The target is the UPF0311 protein CWI75_13730, from Pseudomonadota: MTEIQTTRGVVPYPLHTRPLAILTAVLDEPHRLGATPVGERKCVPVRGGSIEGPRLSGRILSGGSDWAVTNAAGILELNVRLVIETHDGALINCEYLGMRHGPADAMAELAAGKAVDYRKIYFRIVPRFDTADPRYNWLNRMLAVGIGERLDAGPRYHIHEVL

The starting binder is a nanobody of 123 residues: EVQLLESGGGEVQPGGSLRLSCAASGFTFSESWMSWYRQAPGKQREWVSTITTSGTTYYAESVKGRFTISRDNAKNTLYLQMSSLRAEDTAVYYCATRGWLDPKKPRRNGRYWGQGTLVTVKP

Computed backbone of the complex, before any changes:
Amino acid sequence: MTEIQTTRGVVPYPLHTRPLAILTAVLDEPHRLGATPVGERKCVPVRGGSIEGPRLSGRILSGGSDWAVTNAAGILELNVRLVIETHDGALINCEYLGMRHGPADAMAELAAGKAVDYRKIYFRIVPRFDTADPRYNWLNRMLAVGIGERLDAGPRYHIHEVL
Amino acid sequence: EVQLLESGGGEVQPGGSLRLSCAASGFTFSESWMSWYRQAPGKQREWVSTITTSGTTYYAESVKGRFTISRDNAKNTLYLQMSSLRAEDTAVYYCATRGWLDPKKPRRNGRYWGQGTLVTVKP
């Protein structure tokens, strides 16, 4: 990376990322709690899914959930907890917060089940991973971000490691 | 009742080959990821290989290029073709899956296990 130079002031250090994995969740029917004082609440069980990347591949175990709320501003706030089993048998905790919002026409296309270009909506997550397995303990020492999209069976996330 | 029955172990000279089989029943085999593990005397059980429902395969670095995992969903059978065997491959080999709960058969480390088949590679 070329060092940024300026004659006018201080710039932040550059932020670099690299691809980590693509995580695809398969959802079950939501439990819709309706309008609560914190917003429109639903709990969306996660039936399964997969994670695929050059250093991390496996499946999502059942029993996770998204404790989602759509707030008063119409923003969907995600709160997800999952367990991943890697192809070689490690168990990894994955928790992510996130948000999704966008222009009314793009959100209407999502509601109608149409494919929507991921660039037309703001769908971002900040996942955290932890594990006791020494083969994957590098996950305990990193931060990540992800770009989300919605598929028929659930979300898919393009996750990048922050370097 | 989940059952996993390994066979095909035996004694072999270094550089030799063996084919292990695992007969599976009591769960939906075609919808399950299947794995081989092994345990040498005095050591912890270690992962060897996994095959997914779509047929994607994964191998431990110590066996990559020498072992081939495969499955036959019509026969509910998992295989491990081992070649270029070395003394360090001597172990009891176990077939494993994470299937659903079976109250008659306890899981260990979140998996159902077979009884194992012994592979001995002579020094």
């Amino acid at each position: 990376m070329t060092e940024i130079q300026t004659t006018r002031g201080v710039v932040p250090y550059p932020l670099h990322t690299r691809p980590l994995a693509i995580l695809t969740a398969v959802l079950d029917e939501p439990h819709r709690l309706g309008a609560t004082p914190v917003g429109e609440r639903k709990c969306v069980p996660v039936r399964g899914g997969s994670i695929e990347g050059p250093r991390l591949s496996g499946r999502i175990l059942s029993g996770g959930s998204d404790w989602a709320v759509t707030n008063a501003a119409g923003i969907l706030e995600l709160n997800v907890r999952l367990v991943i089993e890697t192809h070689d048998g490690a168990l990894i905790n994955c928790e992510y917060l996130g948000m999704r919002h966008g222009p009314a026409d793009a959100m209407a296309e999502l509601a109608a089940g149409k494919a929507v270009d991921y660039r037309k909506i703001y769908f971002r997550i900040v996942p955290r991973f932890d594990t006791a397995d020494p083969r994957y303990n590098w996950l305990n020492r990193m931060l990540a971000v992800g770009i989300g999209e919605r598929l028929d069976a659930g979300p898919r996330y393009h996750i990048h490691e922050v370097l | 009742e989940v059952q996993l029955l390994e066979s095909g172990g035996g004694e072999v000279q270094p550089g030799g080959s063996l084919r292990l089989s695992c007969a599976a029943s009591g769960f939906t085999f075609s919808e399950s990821w299947m794995s081989w593990y092994r345990q040498a005397p005095g050591k912890q059980r270690e992962w060897v290989s996994t095959i997914t429902t779509s047929g994607t395969t994964y191998y431990a670095e110590s066996v990559k290029g020498r072992f081939t995992i495969s499955r036959d969903n019509a026969k509910n059978t998992l295989y491990l073709q081992m070649s270029s065997l070395r003394a360090e491959d001597t172990a009891v080999y176990y077939c494993a899956t994470r299937g659903w709960l079976d109250p008659k058969k306890p899981r260990r480390n979140g998996r159902y296990w077979g009884q194992g088949t012994l592979v001995t590679v002579k020094p």

The site lies across target strands and neighboring loops. It includes the stretch from Ser57 to Ser62, along with Glu85, His87, Asp88 and Leu91, so it mixes charged, polar and oily groups. The starting nanobody has no reliably predicted position on the target.

All structures and binding effects described here come from computation, and none has been measured in a laboratory. Residues are numbered sequentially along each chain, without an antibody numbering scheme.

## Mutant 1: Y58S and R98D

The binder's Tyr58, in the CDR2 loop, becomes serine, and Arg98, in CDR3, becomes aspartate. Neither old residue has contacts we can trust. Predicted affinity is compromised, and the starting design stays. The mutant's placement is also uncertain, so contacts cannot explain the drop.

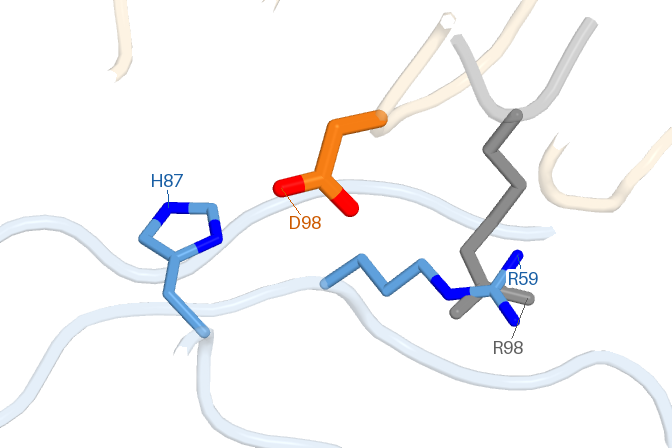
R98D near target Arg59 and His87, with the old binder laid onto the new pose, the old side chain gray, the new one orange and target residues blue. Throughout, dashed lines are the polar contacts of just the one model drawn; the text goes by what most predictions agree on, which may be fewer bonds.

## Mutant 2: Y58V and R98S

The same two binder residues become valine and serine. Bearing these edits, the nanobody is predicted to bind less strongly than the start. Again there is no dependable pose, though both mutants hint that Tyr58, Arg98 or both are worth keeping.

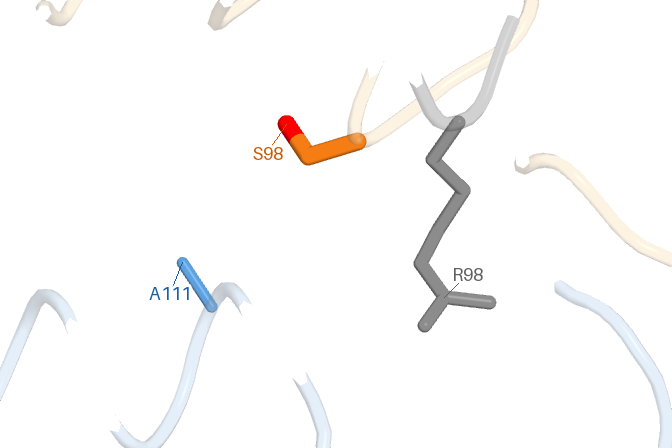
R98S near target Ala111, with the old binder laid onto the new pose.

## Mutant 3: R111K

Arg111 in the binder's CDR3, with no established partner, becomes lysine. With R111K present, the modelled hold on the target tightens, making this the best design so far.

A credible pose emerges, in which Lys111 forms a salt bridge with target Glu85. Arginine is also positive, so the advantage may lie in how lysine's compact charged tip fits there.

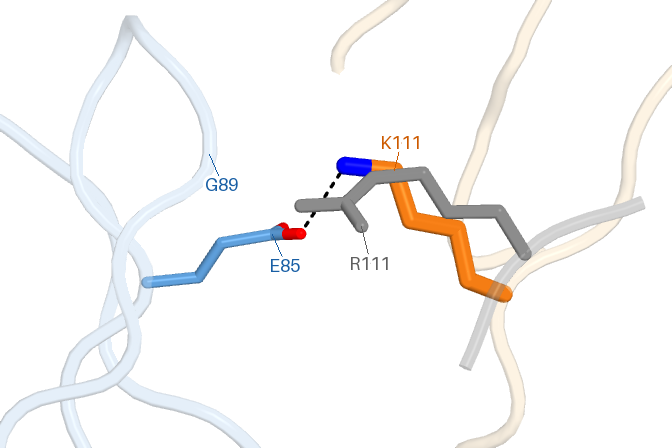
R111K beside target Glu85 and Gly89.

## Mutant 4: W33F

Phenylalanine replaces the binder's Trp33, a CDR1 residue that rests against target Gly58, Arg59 and His87. The predicted interaction suffers badly, and Trp33 stays.

The binder can no longer be placed reliably. Glycine leaves the target backbone exposed, and tryptophan's broad double ring probably covers that patch in a way a single ring cannot.

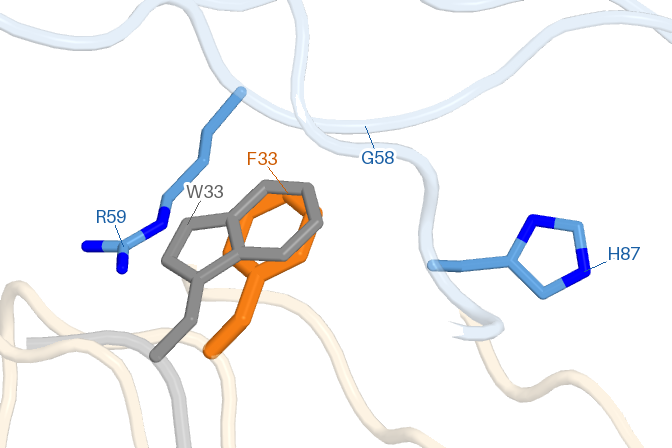
W33F with target Gly58, Arg59 and His87.

## Mutant 5: R107K and K111E

In the binder's CDR3, Arg107 becomes lysine and Lys111 becomes glutamate. Arg107 pairs with target Asp28 while sitting near the like-charged target Arg47, and Lys111 pairs with target Glu85. In predicted binding, this mutant falls far short of the best design so far.

Its pose is unresolved. Putting a negative charge opposite Glu85 is the likely problem, although the two edits cannot be separated.

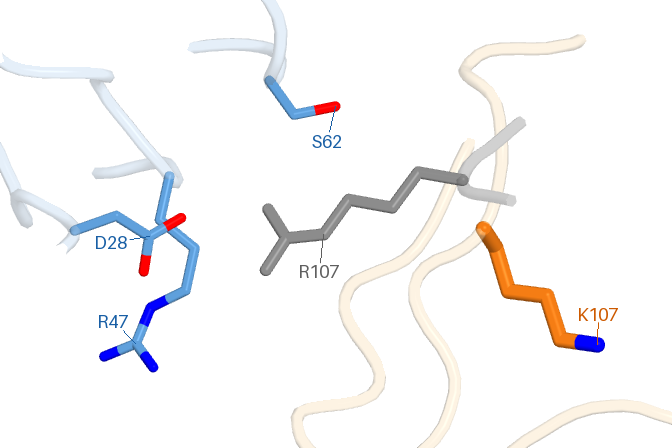
R107K with target Asp28, Arg47 and Ser62.

## Mutant 6: Y58T

The binder's Tyr58, which leans on target His87, becomes threonine. Computed recognition of the target is far poorer than in the best design so far.

No dependable pose remains. Threonine keeps a hydroxyl group but presumably lacks the reach and flat surface that tyrosine offers the histidine.

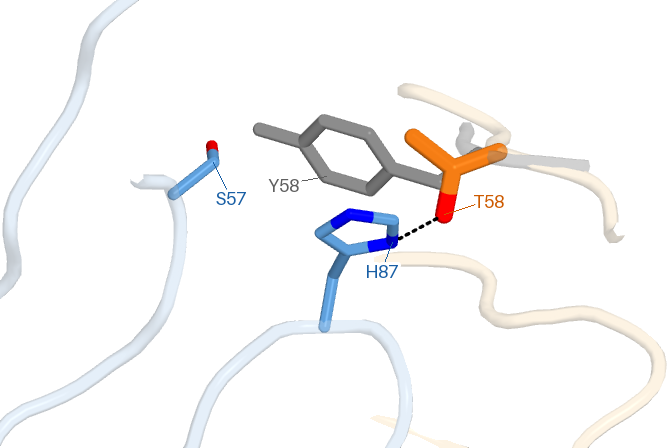
Y58T with target Ser57 and His87.

## Mutant 7: S32D and R108S

The binder's Ser32, in CDR1, only grazes target Arg59 and becomes aspartate. Arg108, in CDR3, has no lasting contact and becomes serine. Predicted affinity improves, and both edits join R111K.

Neither position gains a contact, but binder Arg107 no longer sits close to target Arg47. Less repulsion near the target's arginines is a plausible reason, since both edits make the binder less positive.

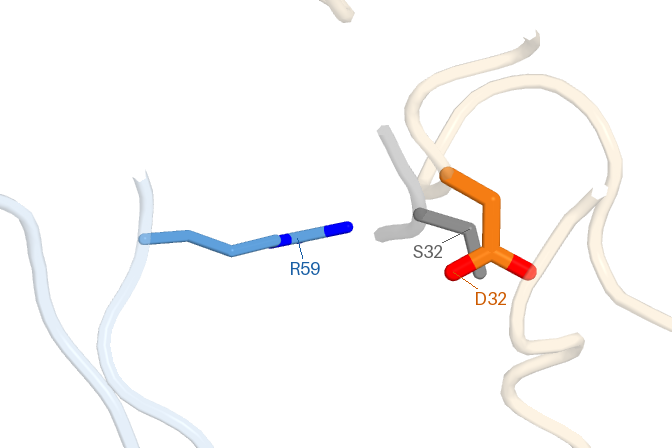
S32D near target Arg59.

## Mutant 8: W33N, T50N and R98I

Asparagine replaces both binder Trp33, which covers target Gly58, Arg59 and His87, and CDR2's Thr50, which hydrogen-bonds to the His87 backbone. Isoleucine replaces binder Arg98, which lies against target Leu61 and forms a salt bridge with Glu85. With these edits, the binder is expected to bind far less strongly, and all are dropped.

The pose becomes uncertain. Changing three contact residues together probably removes too much support, but none can be singled out.

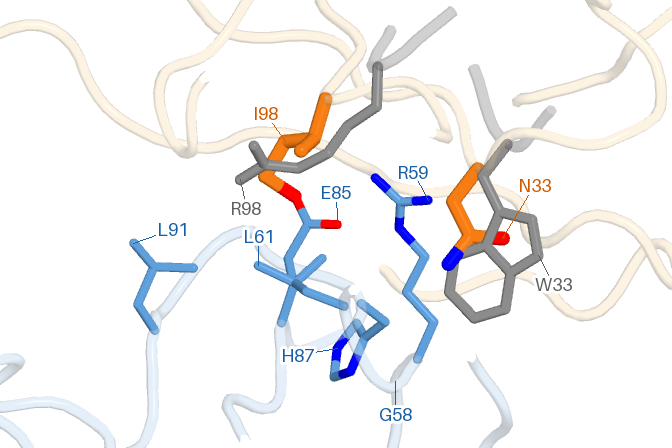
R98I and W33N with target Gly58, Arg59, Leu61, Glu85, His87 and Leu91.

## Mutant 9: Y58T, P103W and P106H

Binder Tyr58, against target His87, again becomes threonine. In CDR3, Pro103 and Pro106, which brush target Arg47 and Asp28 respectively, become tryptophan and histidine. The predicted hold loosens sharply relative to the best design so far.

The binder has no clear placement. Y58T had that effect alone, so this says little about the prolines.

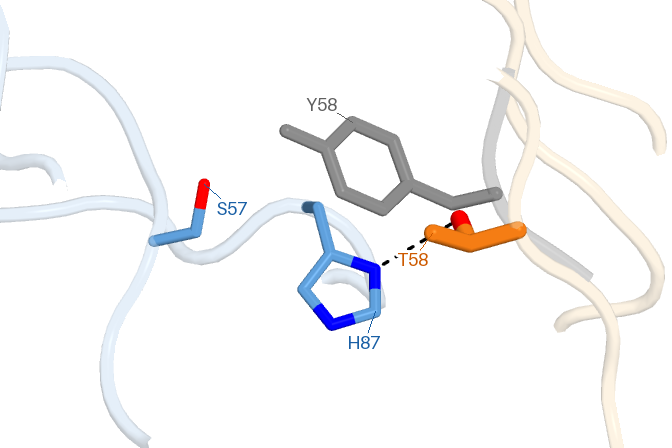
Y58T beside target Ser57 and His87.

## Mutant 10: Y58F, P106T and N109D

Binder Tyr58, on target His87, becomes phenylalanine, and Pro106, skimming target Asp28, becomes threonine. Aspartate replaces CDR3's Asn109, which touches target Leu61 and hydrogen-bonds to Ser62's side chain and backbone. The modelled interaction suffers, and the edits are discarded.

Phe58 still meets His87 and also target Ser57, but Thr106 and Asp109 make no steady contact. Binder Arg98 also ends up near the positive target Arg59. The lost hydrogen bonds may matter, as aspartate lacks asparagine's donor group.

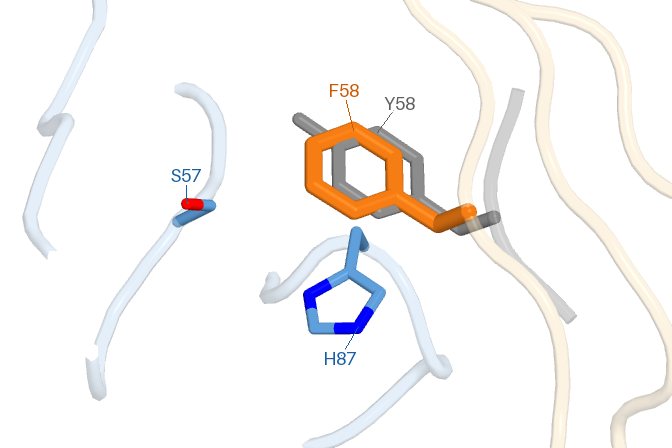
Y58F with target Ser57 and His87.

## Mutant 11: W33T and N109P

Threonine replaces binder Trp33 over target Gly58, Arg59 and His87, and proline replaces Asn109 beside target Leu61 and Ser62. Predicted binding greatly underperforms the best design so far.

No reliable pose is found. Either edit could be responsible, since threonine offers little packing surface and proline cannot donate hydrogen bonds.

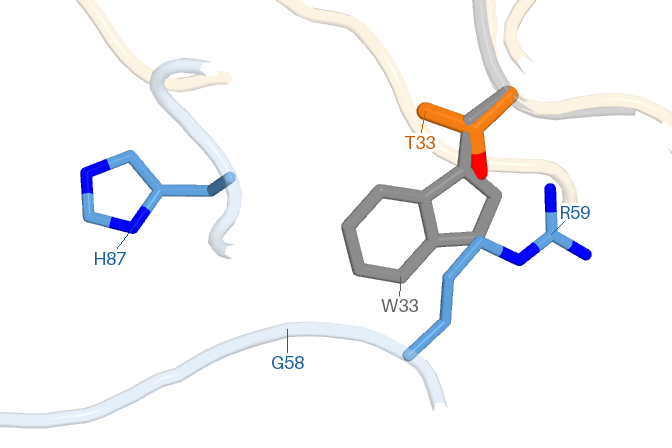
W33T with target Gly58, Arg59 and His87, the mutant laid onto the earlier design's pose.

## Mutant 12: R98F

Binder Arg98, which touches target Leu61 and pairs with Glu85, becomes phenylalanine. Predicted recognition is poorer than in the best design so far.

The pose shifts, putting Phe98 against target Gly58, Arg59, Thr86 and His87. Binder Trp100 reaches target Ser50 and binder Asn109 gains a backbone hydrogen bond to Arg59, while binder Trp33 loses its packing on Arg59. The new contacts apparently cannot repay that loss and the missing salt bridge.

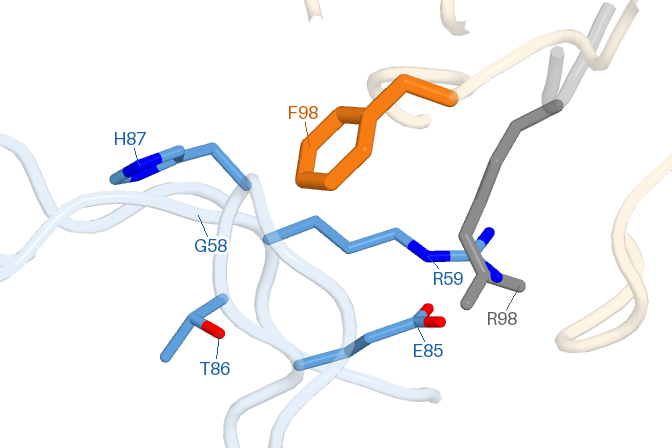
R98F with target Gly58, Arg59, Glu85, Thr86 and His87, the old binder laid onto the new pose.

## Mutant 13: D32N, W100V and P106G

Binder Asp32 and Pro106, in glancing contact with target Arg59 and Asp28 respectively, become asparagine and glycine. CDR3's Trp100, without a steady partner, becomes valine. Computed affinity improves, and all three edits are carried forward.

None of the new residues holds a contact, but binder Arg98 gains a backbone hydrogen bond to target Arg59 and packs against Leu91. A less bulky, more flexible CDR3 may settle better, though no edit is isolated.

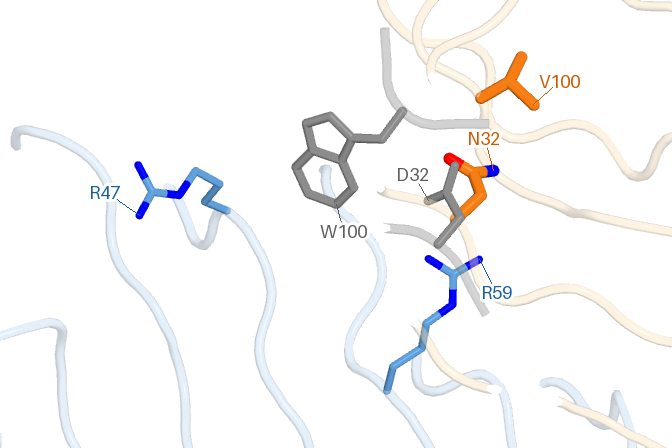
D32N and W100V with target Arg47 and Arg59.

## Mutant 14: N32D and D102S

Binder Asn32 returns to aspartate, and CDR3's Asp102 becomes serine. Neither old residue consistently touches the target. Bearing this pair, the binder is predicted to bind less strongly, so the pair is dropped.

Asp32 does form a salt bridge with target Arg59. However, binder Arg98 loses its backbone hydrogen bond to Arg59 and sits near its positive charge, while binder Asn109 loses a hydrogen bond to target Ser62. Those costs seem to outweigh the new bridge.

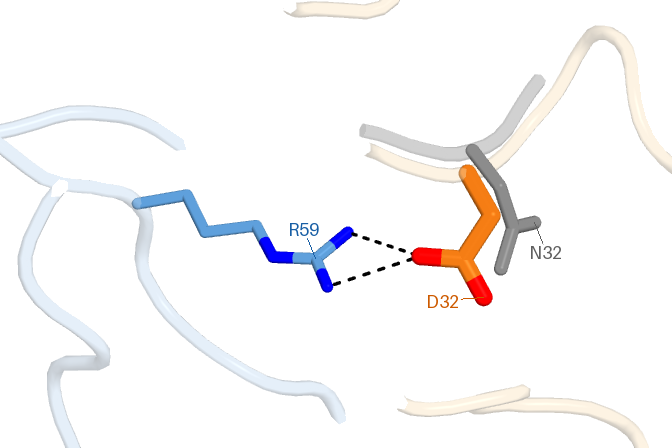
N32D beside target Arg59.

## Mutant 15: Y58F, R98Y and N109G

Binder Tyr58, now against target Ser57 and His87, becomes phenylalanine. Arg98, which engages target Arg59, Glu85 and Leu91, becomes tyrosine, and Asn109, bonded to target Ser62, becomes glycine. With these edits present, the expected hold loosens greatly, and none is kept.

Phe58 retains its contacts, and Tyr98 preserves the packing and backbone hydrogen bond. The salt bridge from position 98 to Glu85 and the bond to Ser62 are gone, which suggests that packing cannot replace these polar links.

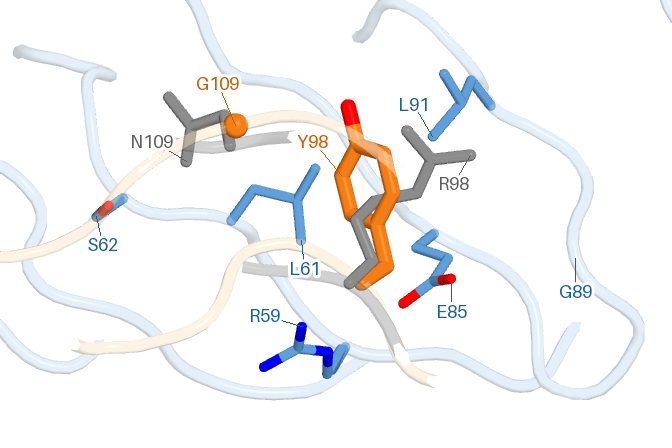
R98Y and N109G with target Arg59, Leu61, Ser62, Glu85, Gly89 and Leu91.

## Mutant 16: G99V, D102S and G110I

In the binder's CDR3, Gly99, which grazes target Arg59, becomes valine. Asp102 and Gly110, both without steady contacts, become serine and isoleucine. The predicted interaction benefits, and all three edits are kept.

The edited residues gain no contacts. Instead, binder Val100 now packs against target Arg59 and Ser62 and makes a backbone hydrogen bond to Ser62, while binder Arg98 leaves target Leu91. Replacing two glycines may steady the loop in a useful shape, though D102S could also contribute.

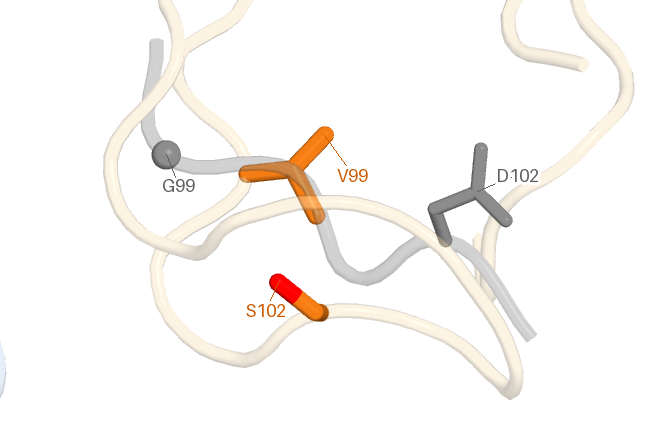
G99V and D102S, with no target residue close enough to be drawn.

## The final design and what the target wants

Mutant 16 is the best design overall: EVQLLESGGGEVQPGGSLRLSCAASGFTFSENWMSWYRQAPGKQREWVSTITTSGTTYYAESVKGRFTISRDNAKNTLYLQMSSLRAEDTAVYYCATRVVLSPKKGRSNIKYWGQGTLVTVKP

It carries S32N, G99V, W100V, D102S, P106G, R108S, G110I and R111K. Its predicted binding is far better than the start's, and its interface is modelled with confidence.

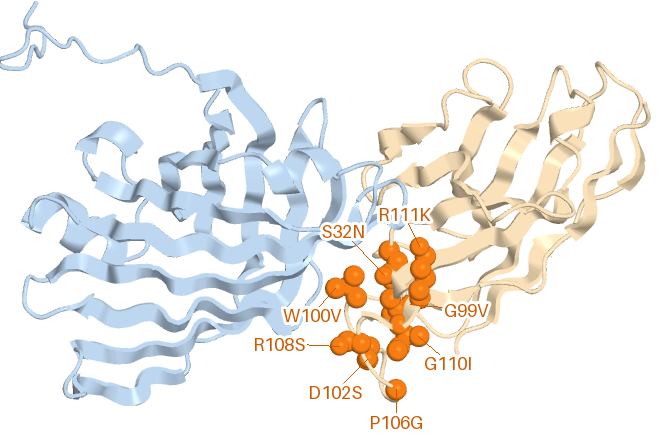
The final complex, with the target pale blue, the binder pale orange and side chains that differ from the start shown as orange spheres.

The predictions favor large aromatic side chains around target His87: tryptophan at binder position 33 and tyrosine at 58. Even phenylalanine falls short at 33. At 58 it preserves packing, but appears only in mutants that lose ground with other edits aboard. The binder's framework Trp47 and CDR2 Thr50 complete this patch with hydrogen bonds to the His87 backbone, although neither is tested alone.

Opposite target Glu85, the predictions favor positive charge, specifically binder Arg98 and Lys111. Along target Leu61 and Ser62, they favor compact packing and hydrogen bonds, supplied by binder Val100 and Asn109, with Ser108 also bonding to Ser62. The evidence for this last patch comes from combined edits.

The changes to avoid, on these predictions, are shrinking the aromatics, giving up either salt bridge to Glu85 and stripping Asn109 of its hydrogen bonds. The room for improvement lies mostly in loop residues that make little contact themselves, where edits appear to help their neighbors meet the target.